Engineer: How does a nanobody grip a surface of beta strands where aromatic, aliphatic and charged side chains lie among backbone groups that need hydrogen bonds? The target is a bacterial DUF7718 domain-containing protein.

Target sequence: MEYKSYVHMLTPTDRKRYQHLREGKKISGFVVQYETKIGDKWYPVVRYDTAHGVAHKDVLNHRGLREKVMLGEMDYKEALNLADVDIRENWTSYRAQFLRRMGKSTTPP

Starting nanobody, numbered sequentially along the chain: QVQLQESGGGLVQPGGSLRLSCAASGSTFEDSALGWYRQPPGKQREWVATILYAGITKYADSVKGRFAISRDNAKNTVYLQMNDLKPEDTAVYYCNAVLNNVESWGQGTQVTVSS

Backbone model:
Amino acid sequence: MEYKSYVHMLTPTDRKRYQHLREGKKISGFVVQYETKIGDKWYPVVRYDTAHGVAHKDVLNHRGLREKVMLGEMDYKEALNLADVDIRENWTSYRAQFLRRMGKSTTPP
Amino acid sequence: QVQLQESGGGLVQPGGSLRLSCAASGSTFEDSALGWYRQPPGKQREWVATILYAGITKYADSVKGRFAISRDNAKNTVYLQMNDLKPEDTAVYYCNAVLNNVESWGQGTQVTVSS
């Protein structure tokens, strides 16, 4: 069993967290998460993970309430790639939605 | 880069319990993937357990149901609760932290399970 962890900064206030477990060629668990910093606190905005034995996606608000998004049945390698692409391409849209739900404008920090 | 120090090892009878601790110094503990490995006498180091962000845990088959990994980010500490210990669990136990292609290892703590 090998495990990896990365934190990749997208901007000084936006980052992607990436962790996975590998058993040979198989991915046996992962977390991929986009986070944004507001004030002195980092907030999870979108999370893909395998915490319940299947891959799933959550869209979160500032209080941690989760909107689950169905992925269908998908192997973990496929789901991990989907998560990476989705966050890379759409993190600014997720951030804007998150800020709107907080009741704040999308004013730069 | 974290520095890691294990503690809590010792001699214990079969069926006994121990709790290992691994204290981290440095600023990256919360972001790290954390785990425990062990090296039995005369054998290669083997994986025991891992804990990821959001509390995702995985265990080697040989310890599943008997060992539990946990973390306390406020104390920069990872734990391994070892129950129902067997002679086969005798090893030097190492904690490990991984972040951004950097692996950090503790110096190890000896666990001996013997009558």

Analyst: It has to match both shape and polarity. All structures and outcomes here are computed, and none comes from an assay. Each substitution is in the binder, and each mutant is compared with the working design, the best so far.

Engineer: What affinity change is expected for L99P, in CDR3?

Analyst: A decrease. L99 rests against target S5, and the mutant has no reliable pose. Proline may distort the backbone beside binder N100, which pairs with that strand.

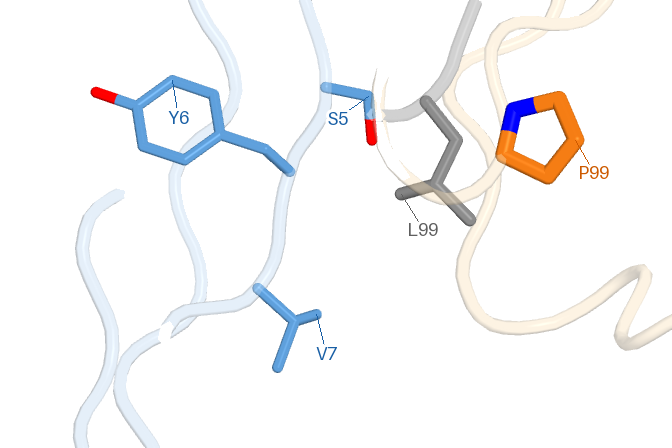
L99P near target S5, Y6 and V7, with the old side chain gray, the new one orange and target residues blue. Throughout, dashed lines are the polar contacts of just the one model drawn; only those that persist from model to model count as bonds in the text.

Engineer: What does T50V, in CDR2, do to binding?

Analyst: Predicted binding strengthens, so we keep it. Both residues touch target Y3 and L21, but valine replaces a hydroxyl with a methyl, which probably suits those nonpolar neighbours. Binder N101 also gains a hydrogen bond to target K4, while binder G35 loses one to Y3.

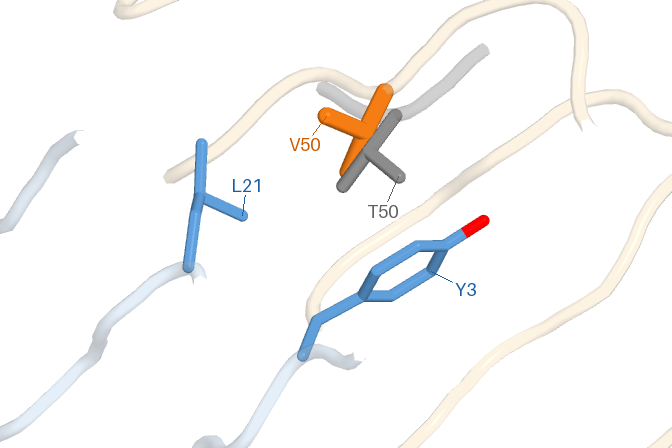
T50V beside target Y3 and L21.

Engineer: Does V98I, in CDR3, enhance binding?

Analyst: No, predicted binding falls sharply. V98 packs against target Y3, and isoleucine leaves no trustworthy pose. There may be no room for an extra carbon.

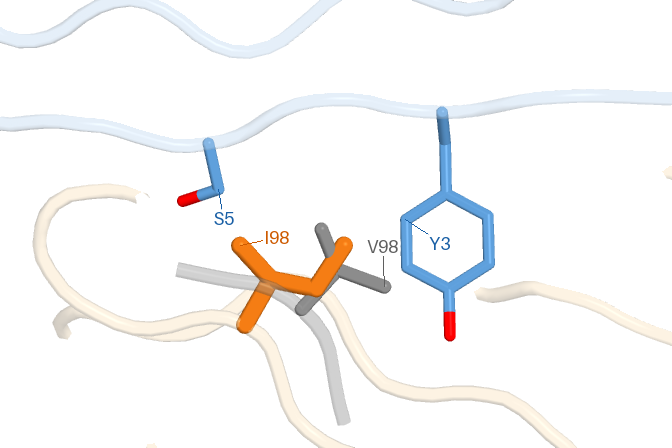
V98I near target Y3 and S5.

Engineer: What is expected for L52Y, in CDR2?

Analyst: A large drop in predicted affinity. Leucine lies against target Q19 and L21, whereas the mutant cannot be placed confidently. The long, rigid ring probably fits poorly there.

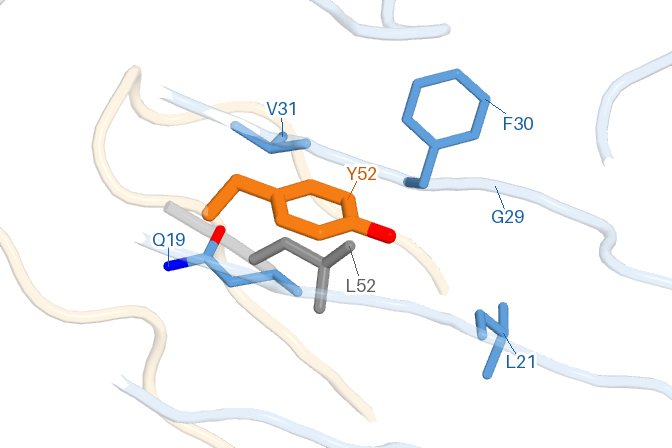
L52Y near target Q19, L21, G29, F30 and V31.

Engineer: What follows from N96W, in CDR3?

Analyst: Much weaker predicted binding. N96 touches target Y3 and hydrogen-bonds to it. Tryptophan yields no dependable pose, plausibly because a bulky ring replaces a compact polar partner.

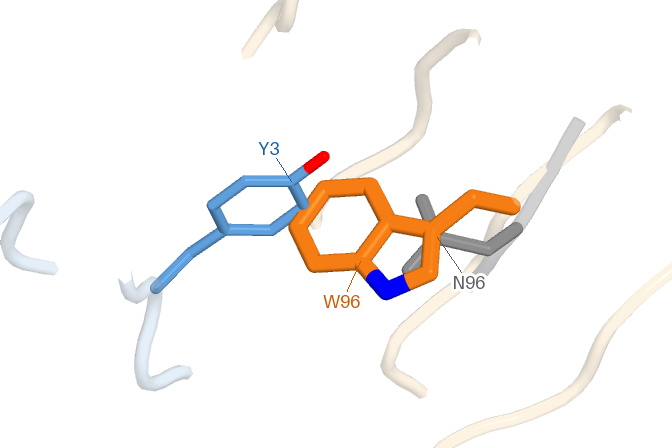
N96W beside target Y3, with the mutant laid onto the earlier design's pose.

Engineer: Do A54D and K58N, both in CDR2, enhance binding?

Analyst: No, the pair greatly reduces modelled binding. A54 touches target R47, while K58 lies along target L21 and S28 and bonds to the S28 backbone. The mutant's pose is uncertain, and neither substitution can be blamed individually.

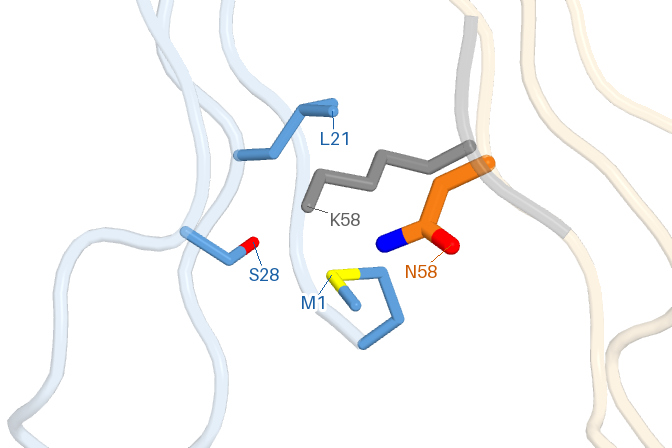
K58N near target M1, L21 and S28.

Engineer: What is expected for Y53L in CDR2 with L99F in CDR3?

Analyst: A predicted affinity increase, and both join the working design. L53 gives up tyrosine's contacts with target Q33, keeps R17 and the backbone bond to Q19, and adds packing on Q19 and V31. F99 extends leucine's contact with target S5 to Y6 and V7. Binder D31 and I56 lose some contacts. This mutant alone cannot divide the credit.

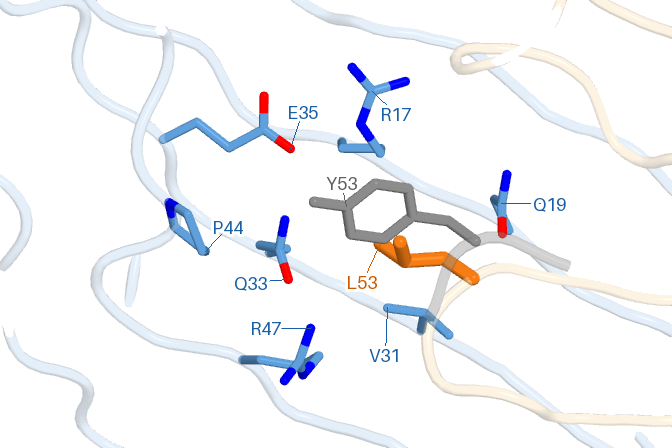
Y53L among target R17, Q19, V31, Q33, E35, P44 and R47.

Engineer: How do N96W and V98L together affect binding?

Analyst: Predicted binding becomes far weaker. Both original CDR3 residues touch target Y3, and no convincing pose survives. N96W is already damaging alone, so this says little about leucine.

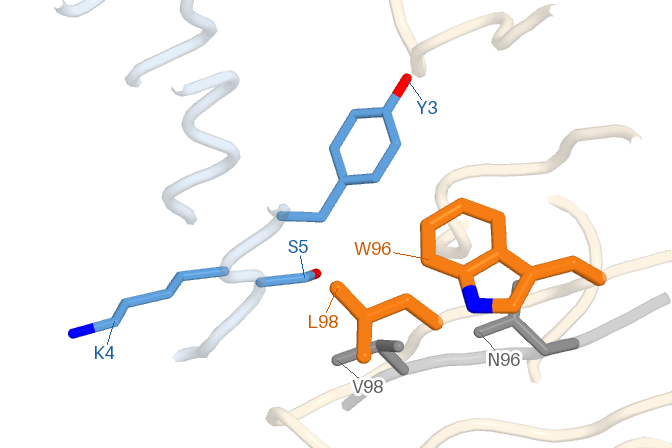
V98L and N96W near target Y3, K4 and S5.

Engineer: Does V98D enhance binding?

Analyst: No, it reduces predicted binding. Aspartate leaves target Y3 for a salt bridge with K4 and a hydrogen bond to the S5 backbone, and binder N100 gains contacts too. These apparently fail to repay the lost nonpolar packing and the cost of stripping water from a charge.

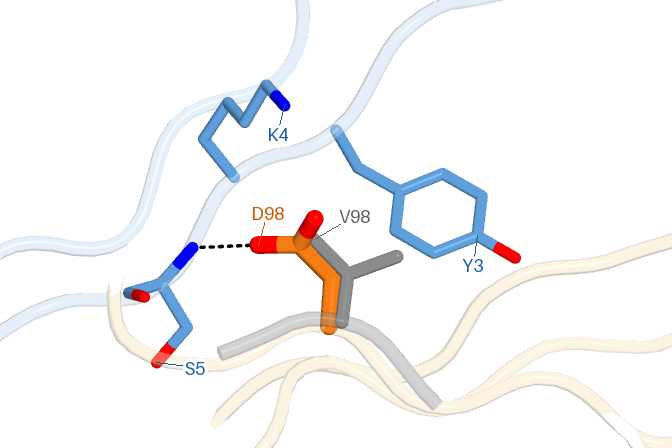
V98D beside target Y3, K4 and S5.

Engineer: What change is expected for V50F?

Analyst: A large decrease in modelled affinity. Valine sits against target Y3 and L21, but phenylalanine gives no credible pose. The site seems to welcome nonpolar character only in a small side chain.

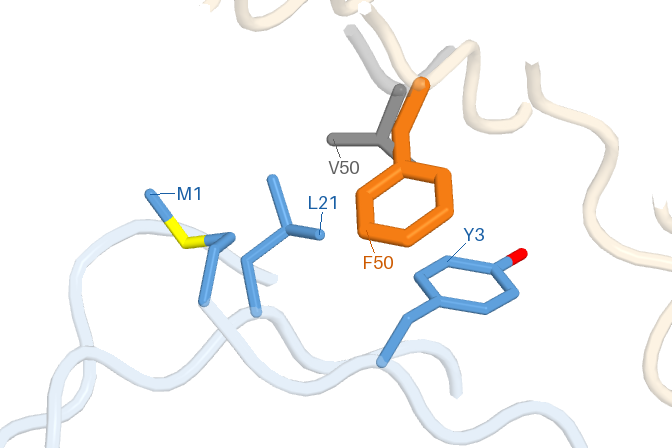
V50F near target M1, Y3 and L21.

Engineer: What consequence does A54Y have?

Analyst: Stronger predicted binding, so it is carried forward. Alanine touches only target R47. Tyrosine packs against V31 and R47 and hydrogen-bonds to Q33 and R47, so a ring with a polar tip seems to suit this mixed patch. Binder L53 loses its V31 contact, while N100 gains contacts with target Y6 and V7.

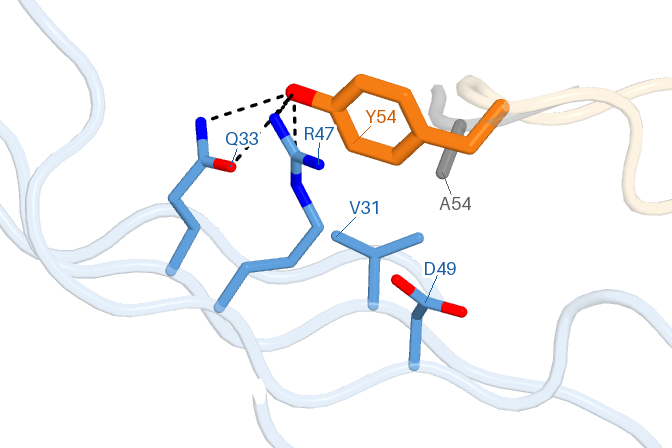
A54Y among target V31, Q33, R47 and D49.

Engineer: Do V50M and K58S enhance binding?

Analyst: No, predicted binding is much reduced. M50 still touches target Y3 and L21. S58 trades lysine's packing on target M1, L21 and S28 for a hydrogen bond to E23, and binder N96 stops packing on Y3. Crowding at 50 or lost packing at 58 could be responsible.

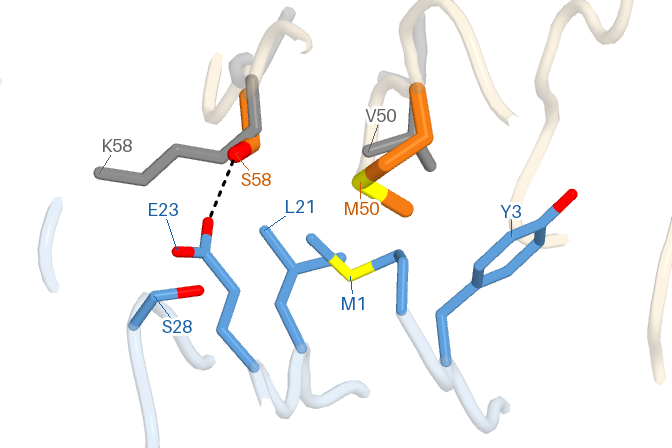
K58S and V50M near target M1, Y3, L21, E23 and S28.

Engineer: What is expected for L52A?

Analyst: A steep fall in predicted affinity. Alanine loses target L21 and only grazes Q19, and binder K58 also slips off L21. With tyrosine faring badly too, the space seems sized for leucine.

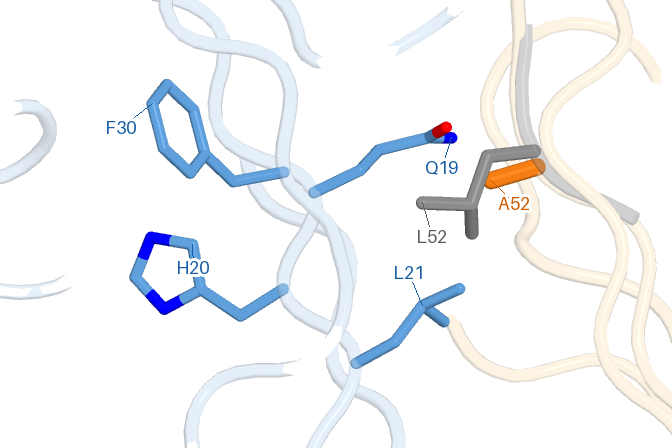
L52A near target Q19, H20, L21 and F30.

Engineer: What does the reversion F99L do?

Analyst: Predicted binding weakens. Leucine keeps target S5 but loses Y6 and V7. This isolates a benefit from phenylalanine, probably its broader coverage of the strand, and leaves the contribution of Y53L unsettled.

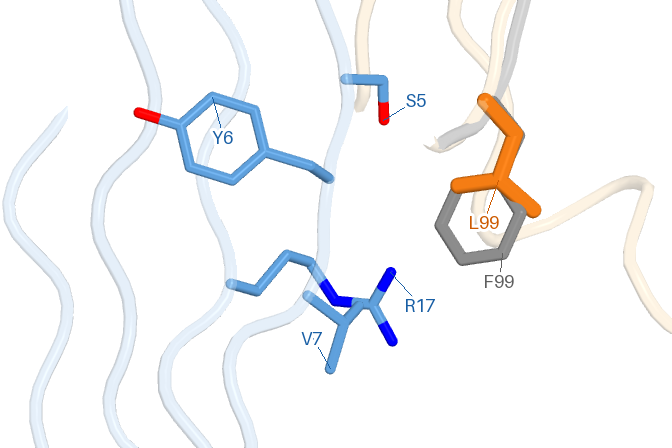
F99L near target S5, Y6, V7 and R17.

Engineer: Does Y54Q with N96R enhance binding?

Analyst: No, modelled binding declines. Q54 retains target R47 and touches D49, but loses V31 and Q33. R96 still packs on target Y3 but lacks the hydrogen bond. Either loss could matter.

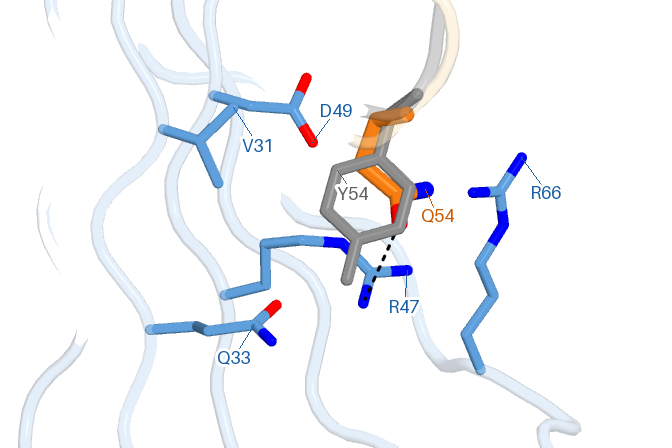
Y54Q among target V31, Q33, R47, D49 and R66.

Engineer: What affinity change is expected for K58N alone?

Analyst: None to speak of, so K58 stays. Asparagine keeps target M1, loses L21, and exchanges packing on S28 for a hydrogen bond. This suggests that A54D drives the earlier pair's loss, although the surrounding design differs.

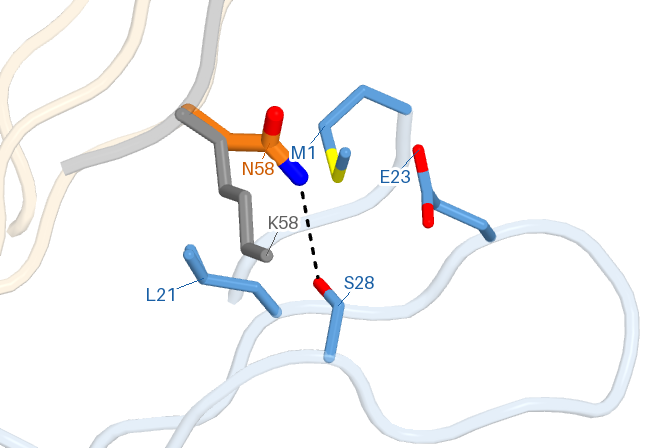
K58N near target M1, L21, E23 and S28.

Engineer: Which design is best overall?

Analyst: The one carrying T50V, Y53L, A54Y and L99F. It is predicted to bind far better than the start, with a confidently modelled interface.

Final sequence: QVQLQESGGGLVQPGGSLRLSCAASGSTFEDSALGWYRQPPGKQREWVAVILLYGITKYADSVKGRFAISRDNAKNTVYLQMNDLKPEDTAVYYCNAVFNNVESWGQGTQVTVSS

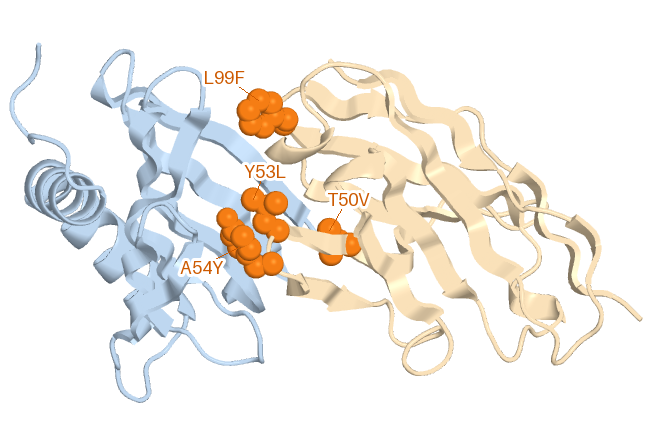
The final complex, with the target pale blue, the binder pale orange and the side chains that differ from the start as orange spheres.

Engineer: What does this target want from a binder?

Analyst: The predictions favor a close fit around target Y3 and L21. That means small, nonpolar valines at binder 50 and 98, leucine at 52, and compact N96 hydrogen-bonding to Y3, supported by framework Y37. They favor rings where there is surface to cover: F99 along target S5 to V7, and Y54 at target V31, Q33 and R47. Binder N100's backbone pairing with target S5 and D31's salt bridge with target R17 persist, though neither residue is varied. Position 58 tolerates asparagine.

They disfavor added bulk at 50, 52, 96 and 98, shrinking 52, proline at 99, and aspartate at 98, even when it forms a salt bridge.